Interface variants of a nanobody designed against Cmr5

The target was the bacterial CRISPR type III-B/RAMP module-associated protein Cmr5.

Target sequence: MNENNLEYTLNKLGFDIANSSQKDKEILRFIDKALGVLSNDGVYAYYVFCLSKNDGKYSNIFINKPIKTLKPFFQSEYSDKAEEFFQELSKDIYELLFFKESLEKALIYARYHAKAMGE

Starting nanobody, numbered sequentially rather than by an antibody scheme: QLQLVESGGGLVQAGGSLRLSCTASGSTYSTGWFRQGPGKEREFVAYINEARGQTYYADSVKGRFTISRDNAKNTLYLQMNSLKSEDTAVYYCAAVPESVVPSIVWGKGTRVTVSS

Co-folded model of the target and the binder:
Amino acid sequence: MNENNLEYTLNKLGFDIANSSQKDKEILRFIDKALGVLSNDGVYAYYVFCLSKNDGKYSNIFINKPIKTLKPFFQSEYSDKAEEFFQELSKDIYELLFFKESLEKALIYARYHAKAMGE
Amino acid sequence: QLQLVESGGGLVQAGGSLRLSCTASGSTYSTGWFRQGPGKEREFVAYINEARGQTYYADSVKGRFTISRDNAKNTLYLQMNSLKSEDTAVYYCAAVPESVVPSIVWGKGTRVTVSS
Repeated sequence: MNENNLEYTLNKLGFDIANSSQKDKEILRFIDKALGVLSNDGVYAYYVFCLSKNDGKYSNIFINKPIKTLKPFFQSEYSDKAEEFFQELSKDIYELLFFKESLEKALIYARYHAKAMGE
Repeated sequence: QLQLVESGGGLVQAGGSLRLSCTASGSTYSTGWFRQGPGKEREFVAYINEARGQTYYADSVKGRFTISRDNAKNTLYLQMNSLKSEDTAVYYCAAVPESVVPSIVWGKGTRVTVSS
């Protein structure tokens, strides 16, 4: 996969997440907390965090959309179901790390886009 | 808690060889080698996907490095041949433990220096 294509995709994912914050300002704080959990505690902890906080209110934005967006960049086929996706992903250290680092970049882009929107 | 201990690093002349070892204290789903050169970001070197029974290598080491595993010793190896100055880095073993809540575990690293 072209690295420029990936960077564009991650920037767009970040923009879409930030755009959601225009309708719900709590998403701004959620971005920071989720990024912290991802960076410090890993992908599975991030998944559980997103499911448990606010009764999973933001799961579509922070779990399902990232899975759908990043799946084309993986070498393996993964389930569309989030629980199965993360269980399967956790068995491949390379793709797990790729997902973690890609998602970190997208969340960082989301913060920058939200700031540019005047948040 | 899974622990990973690397060994085998050292100083070697260009064109030489080294063999790195990583001993795990428990069962793992996937194990691999990464490295971080001076002033560079950590990069992938090689890994074994146990579920698919396949090995993978970064293009920069393909044909020169070989990853292997001794299940009886619970040890992952990286045979590094035809070493270049560009291979100078701290080499890290990383693994995903067999657990209900898997995460990536990193070793402390072993330093490899390739002199011209």

All structures and effects on binding came from computation, not from measurement.

The first variant carried V96I/V101I. In the starting binder, Val96 lay against target Ile93 and Val101 against target Tyr44. V96I/V101I made predicted binding stronger. Ile96 reached target Ser90, Asp92 and Leu96 as well as Ile93, which binder Phe34 now also met, whereas Ile101 only grazed target Tyr44 and Ala45. Fuller packing by the extra carbon at position 96 was a plausible cause, although the mutations were not separated. This variant became the template, the design on which further mutations were made.

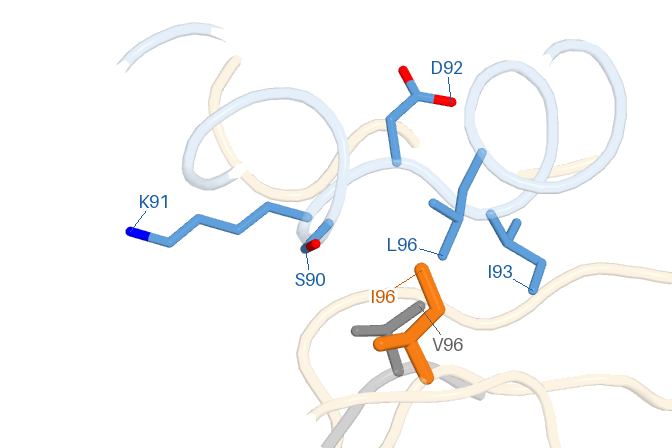
V96I beside target Ser90 to Ile93 and Leu96, with the old side chain gray, the new one orange and target residues blue. Throughout, dashed lines are the polar contacts of just the one model drawn; only those that persist from model to model count as bonds in the text.

I96V/I104N altered Ile96, with the contacts just described, and Ile104, which rested on target Ile93, Leu96 and Leu97. In this variant, predicted recognition of the target was poorer than in the template. No reliable binding geometry emerged, but a shorter side chain and a polar amide probably suited this hydrophobic patch less well than two isoleucines.

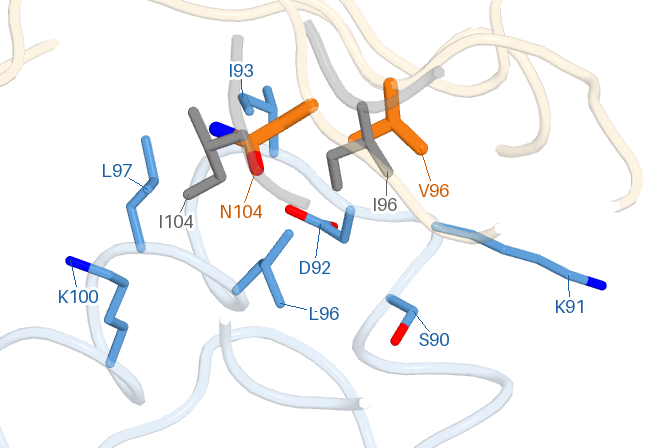
I96V/I104N near target Ile93, Leu96 and Leu97.

Y29F/S30K replaced Tyr29, which leaned on target Lys91, and Ser30, which touched target Asp92 and Ile93 and hydrogen-bonded to the Ile93 backbone. The computed outcome was a large loss of binding. The binder could not be placed with confidence. Lysine may have been too long for the close-fitting serine site, though removal of the tyrosine hydroxyl could also have mattered.

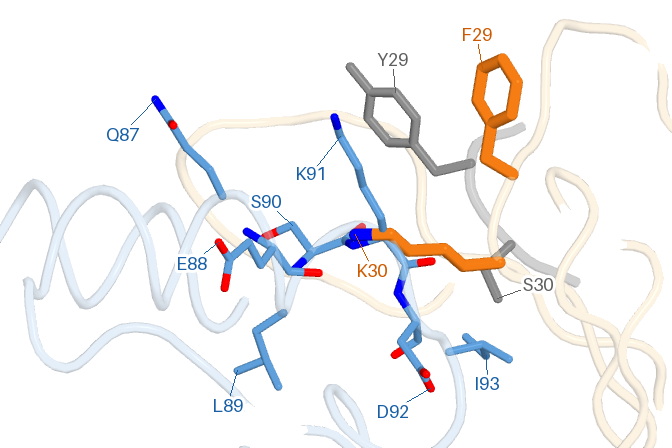
Y29F/S30K laid onto the template's pose, with target Gln87 to Ile93.

Y29E/I96V changed the same tyrosine beside target Lys91 and shortened the isoleucine spanning target Ser90, Asp92, Ile93 and Leu96. The pair made modelled binding much weaker and left the complex uncertain. Reduced packing at position 96 may have combined with an unfavorable negative charge near target Asp92.

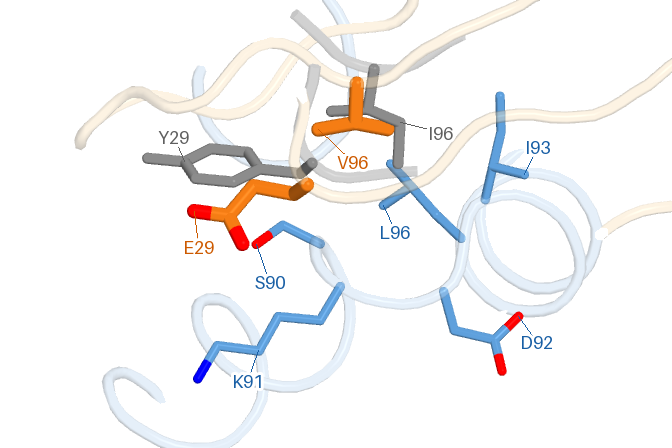
Y29E/I96V with target Ser90 to Ile93 and Leu96.

Y29N/P102G removed two rings, that of Tyr29 on target Lys91 and that of Pro102 on target Tyr44 and Ser90. Predicted recognition of the target was greatly improved over the template. Asn29 hydrogen-bonded to the backbone of target Ser90, while the Gly102 backbone bonded to both the target Val43 backbone and Ser90. Binder Ile101 also settled against target Tyr44. Unlike proline, glycine has a backbone NH and considerable conformational freedom, which probably let the loop approach closely, although either mutation could have contributed. This variant became the template.

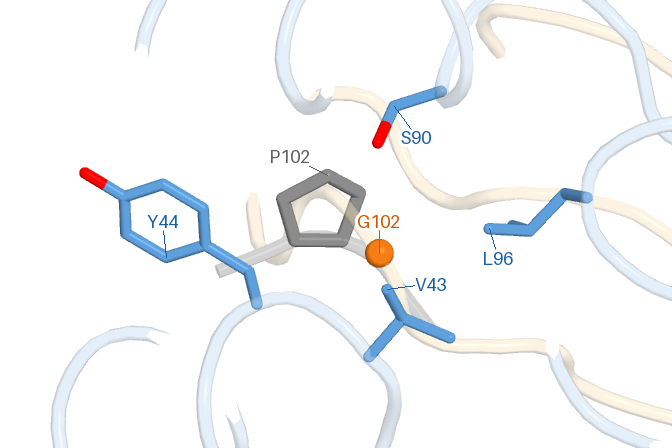
P102G with target Val43, Tyr44, Ser90 and Leu96, the old binder laid onto the new pose.

I96V/I104L made conservative changes to the two binder isoleucines that shared target Ile93 and Leu96. The predicted outcome was a loss of binding. Leu104 kept the partners of Ile104, but Val96 no longer reached target Asp92, and binder Phe34 parted from target Ile93. Thinner packing around position 96 was the likeliest explanation, though the altered shape at 104 could not be excluded.

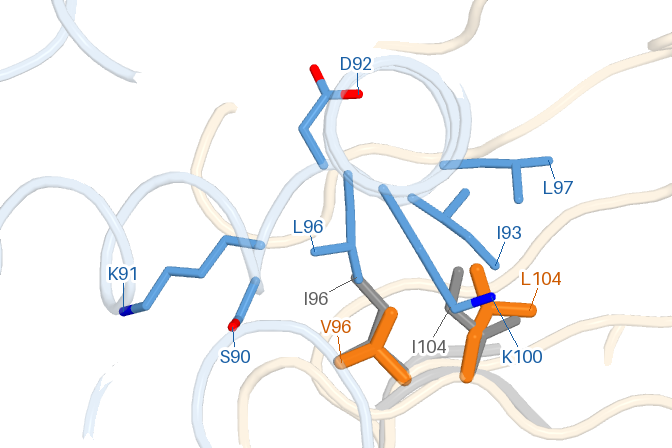
I96V/I104L near target Asp92, Ile93, Leu96 and Leu97.

Y56N/G102Y exchanged Tyr56, which merely brushed target Gln75, and Gly102, with its hydrogen bonds to target Val43 and Ser90. These mutations made computed binding much weaker. Tyr102 lay against target Tyr44, Phe86, Gln87 and Ser90, but both backbone bonds disappeared, as did the contact of binder Ile101 with Tyr44. The ring apparently held the loop backbone away from the target, a cost its own packing did not repay.

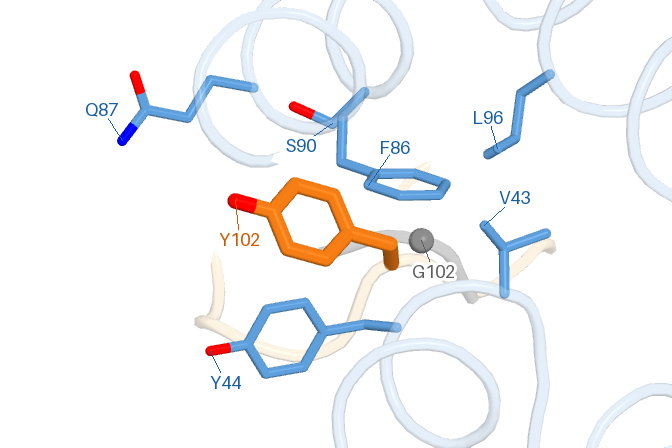
G102Y among target Val43, Tyr44, Phe86, Gln87 and Ser90.

E98Y/I104L involved Glu98, which had no persistent partner on the target, and Ile104, seated on target Ile93, Leu96 and Leu97. In this variant, modelled recognition was far poorer than in the template. Tyr98 found no stable partner either, Leu104 lost target Leu96, and binder Gly102 lost both hydrogen bonds. Binder Asn29 and Ile96 now touched target Lys91, and binder Arg52 bonded to the target Glu77 backbone. Because I104L had earlier left the Gly102 bonds intact, Tyr98 may have reshaped the loop indirectly.

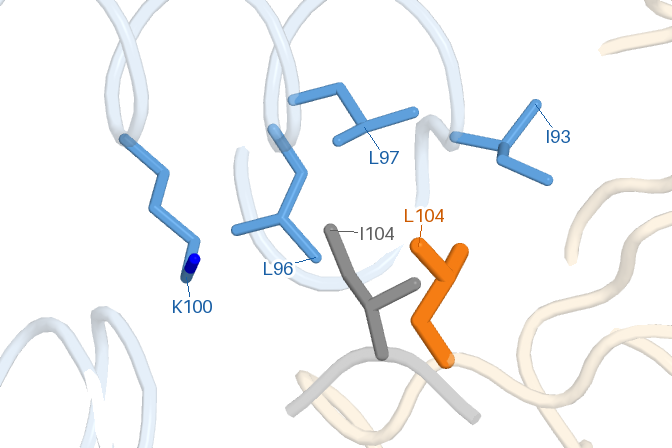
I104L beside target Ile93, Leu96, Leu97 and Lys100.

G32N/G102N gave side chains to Gly32, at the fringe of target Ile93, and to Gly102, the partner of target Val43 and Ser90. The outcome was a large predicted loss of binding, with no dependable model of the complex. Either glycine may have occupied a space too tight for asparagine.

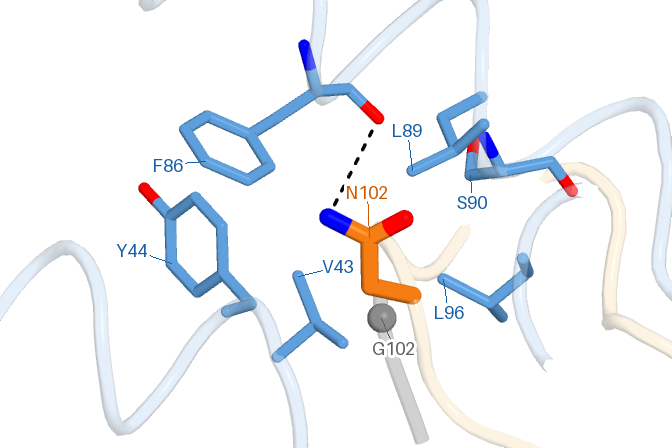
G102N near target Val43, Tyr44 and Ser90.

A95P/I96L changed adjacent residues: Ala95 scarcely met target Ile93, while Ile96 covered it together with target Ser90, Asp92 and Leu96. The pair made predicted binding much weaker, and the binder's position was unresolved. Proline could have distorted the strand leading into the binding loop, and the different branching of leucine may have fitted poorly.

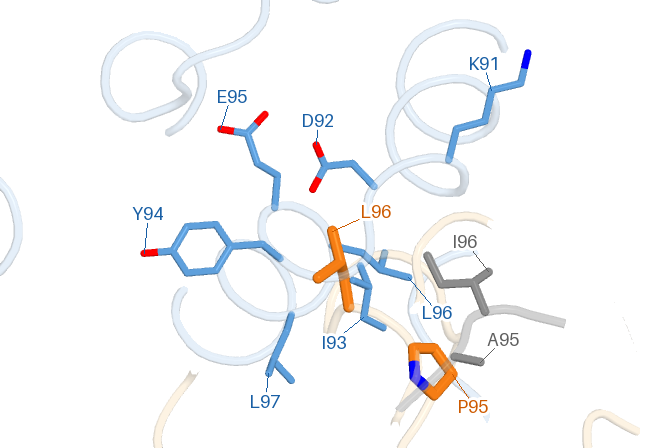
A95P/I96L laid onto the template's pose, with target Lys91 to Leu97.

N49F/A94G replaced Asn49, hydrogen-bonded to target Asp92, and Ala94, whose methyl group met target Ile93. Computed recognition of the target was far poorer than in the template. Phe49 lay on target Lys91 instead, and Gly94 hardly reached Ile93. Binder Asn29, Ser30 and Ile96 also engaged Lys91, while Ser30, Ile101 and Gly102 lost their respective contacts with target Asp92, Tyr44 and Val43. Removing a polar anchor and a small packing group together seemed to have shifted the interface.

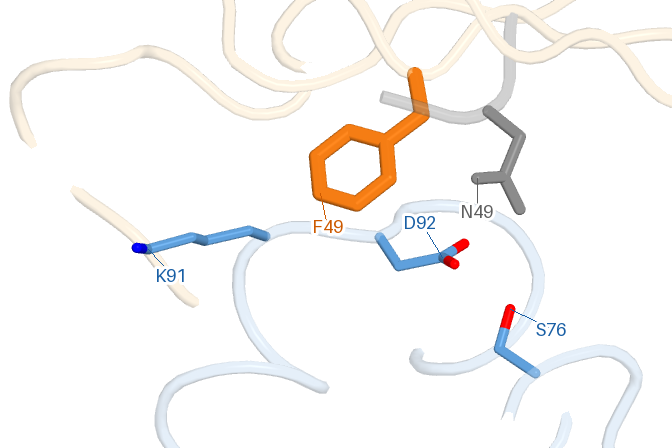
N49F with target Ser76, Lys91 and Asp92.

N29S/I96E altered Asn29, bonded to the target Ser90 backbone, and Ile96, which lay over target Ser90, Asp92, Ile93 and Leu96. The modelled outcome was a large loss of binding. No trustworthy contacts could be assigned, but burying a carboxylate among hydrophobic residues and beside Asp92 was probably costly. Serine may also have been too short to keep the hydrogen bond.

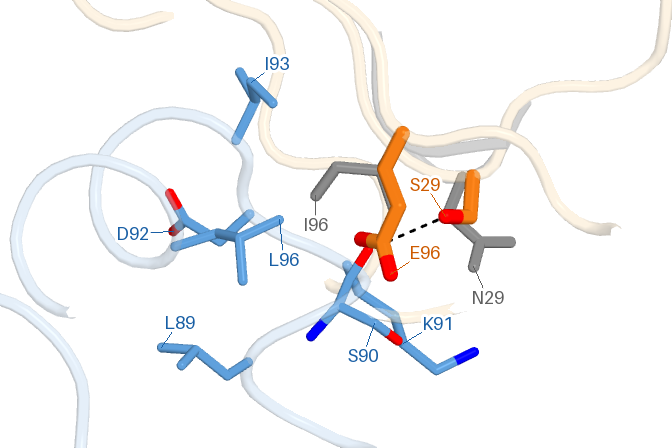
N29S/I96E with target Leu89 to Ile93 and Leu96.

T31W/R52N concerned two marginal contacts, those of Thr31 with target Ile93 and of Arg52 with target Gln75 and Ser76. The mutations made predicted binding essentially no different. Trp31 still only skimmed Ile93, Asn52 had no lasting contact, and binder Ser103 gained a hydrogen bond to the target Asp41 backbone. Both positions appeared tolerant, unless opposing effects cancelled. The template was retained.

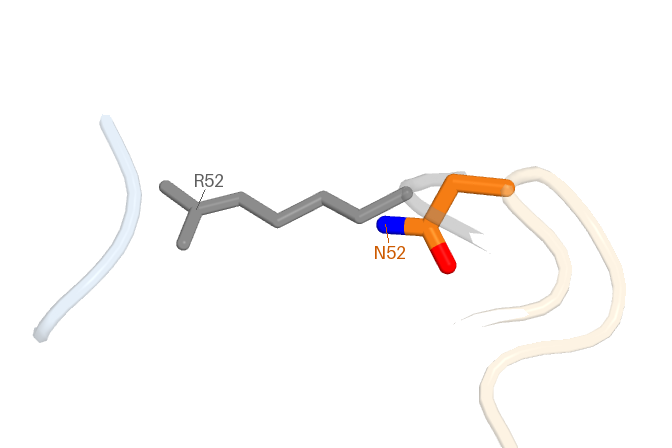
R52N with the old binder laid onto the new pose and no target residue near enough to draw.

G32K/Y47F changed the glycine bordering target Ile93 along with Tyr47, which hydrogen-bonded to target Asp92 and lay across Asp92, Ile93 and Tyr94. In this variant, predicted recognition was far poorer than in the template, and no convincing complex formed. Phenylalanine lacks the hydroxyl needed for that bond, and lysine probably crowded the site.

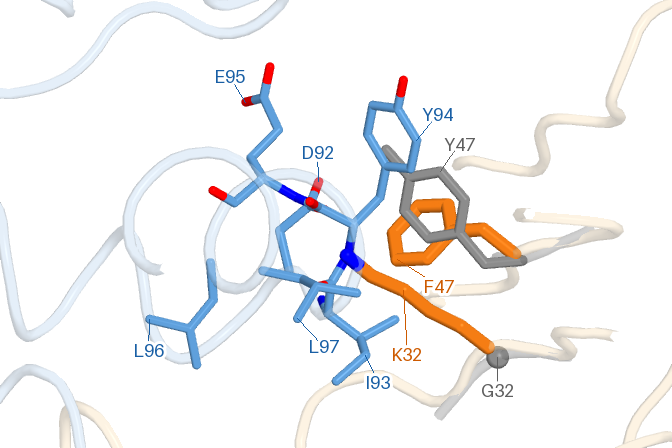
G32K/Y47F laid onto the template's pose, with target Asp92 to Leu97.

G32L/I101L placed leucine both at Gly32, near target Ile93, and at Ile101, which touched target Tyr44 and Gln87. The computed outcome was a large loss of binding, with the binder's placement uncertain. Since a nonpolar residue at 32 fared no better than polar ones, bulk was the suspected problem.

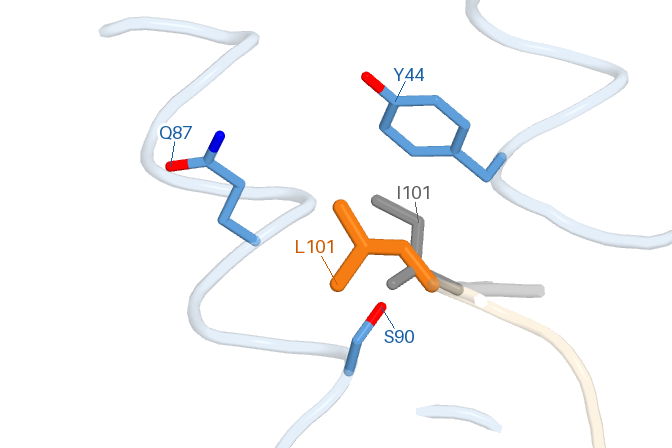
I101L with target Tyr44, Gln87 and Ser90.

T31V/A95Y substituted two residues that each made only glancing contact with target Ile93. The pair made modelled binding much weaker, and no reliable contacts were available to explain it. As position 31 had accommodated tryptophan, suspicion fell on the large tyrosine at 95, which may have disturbed the base of the loop.

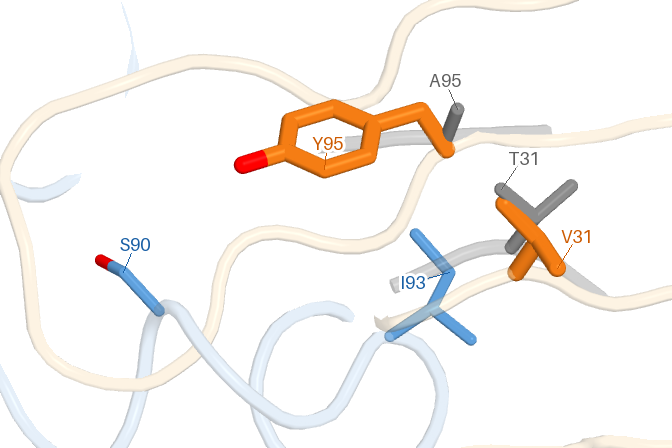
T31V/A95Y laid onto the template's pose, with target Ser90 and Ile93.

G32R/Y56D introduced charges at Gly32 and Tyr56, which lightly touched target Ile93 and Gln75, respectively. Predicted recognition of the target was far poorer than in the template, and the geometry remained undetermined. The result again suggested a lack of room at position 32, although Asp56 may have contributed.

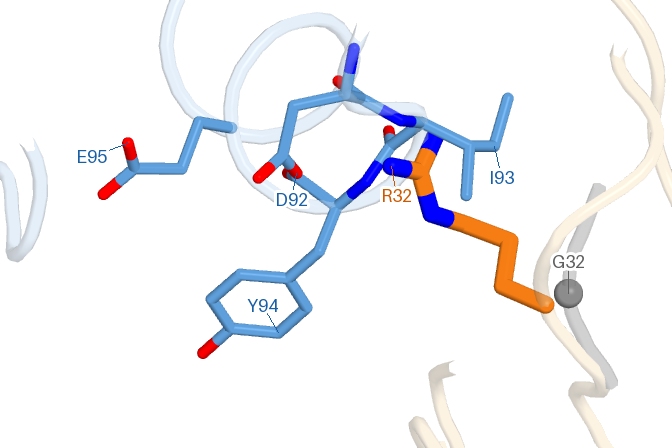
G32R laid onto the template's pose, with target Asp92 to Glu95.

I96N/I101L replaced Ile96, on target Ser90, Asp92, Ile93 and Leu96, and Ile101, on target Tyr44 and Gln87. The outcome was a predicted loss of binding. Asn96 only grazed Ser90 and Ile93, Leu101 touched Gln87 and Ser90, and binder Phe34 withdrew from Ile93. The loss of nonpolar packing at position 96 was the probable cause.

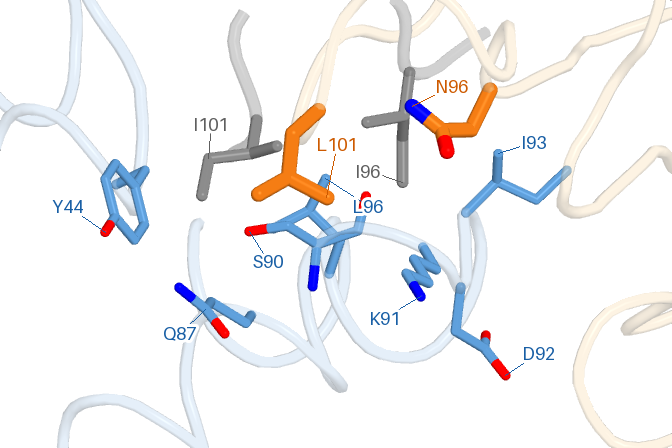
I96N/I101L near target Tyr44, Gln87, Ser90 and Ile93.

T31M/I101L paired the same change at Ile101, beside target Tyr44 and Gln87, with one at Thr31, on the edge of target Ile93. These mutations made computed binding stronger. Leu101 rested on target Tyr44 and Ser90, Met31 remained marginal to Ile93, and binder Phe34 lost its contact with Ile93. The contacts did not clearly explain the gain, and neither mutation could be credited alone. Both were kept.

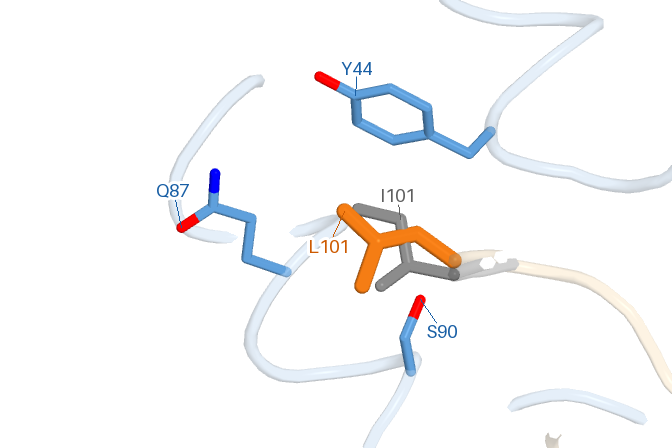
I101L beside target Tyr44, Gln87 and Ser90.

This variant was the best overall. It differed from the starting nanobody by Y29N/T31M/V96I/V101L/P102G and was predicted to bind far better, through a confidently modelled interface.

Final sequence: QLQLVESGGGLVQAGGSLRLSCTASGSTNSMGWFRQGPGKEREFVAYINEARGQTYYADSVKGRFTISRDNAKNTLYLQMNSLKSEDTAVYYCAAIPESVLGSIVWGKGTRVTVSS

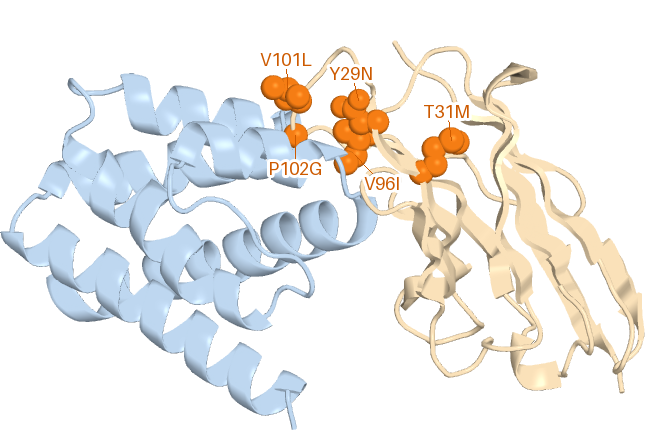
The whole final complex, with the target pale blue, the binder pale orange and side chains that differ from the start as orange spheres.

Taken together, the predictions favored a binder that covered target Ile93, Leu96 and Leu97 with closely fitting nonpolar side chains: isoleucine at binder positions 96 and 104, supported by Ala94, Phe34 and Trp106, with Phe44 on the neighboring target Tyr94. Polar contacts surrounded this patch. Binder Tyr47 and Asn49 hydrogen-bonded to target Asp92, binder Ser30 bonded to the target Ile93 backbone, and binder Arg42 formed a salt bridge with target Glu101. The models also favored glycine at 102, whose backbone could reach target Val43 and Ser90, next to an aliphatic residue at 101 against target Tyr44. Asn29 and Met31 accompanied gains, but neither was among the binder's main contacts in the final model.

Because mutations always came in pairs, preferences at single positions remained inferences. Within that limit, the predictions favored keeping binder positions 30, 32, 95 and 102 small, with glycine at 32 and 102. They argued against shorter or polar residues at 96, against replacing Ile104, and against removing the groups that hydrogen-bonded to target Asp92.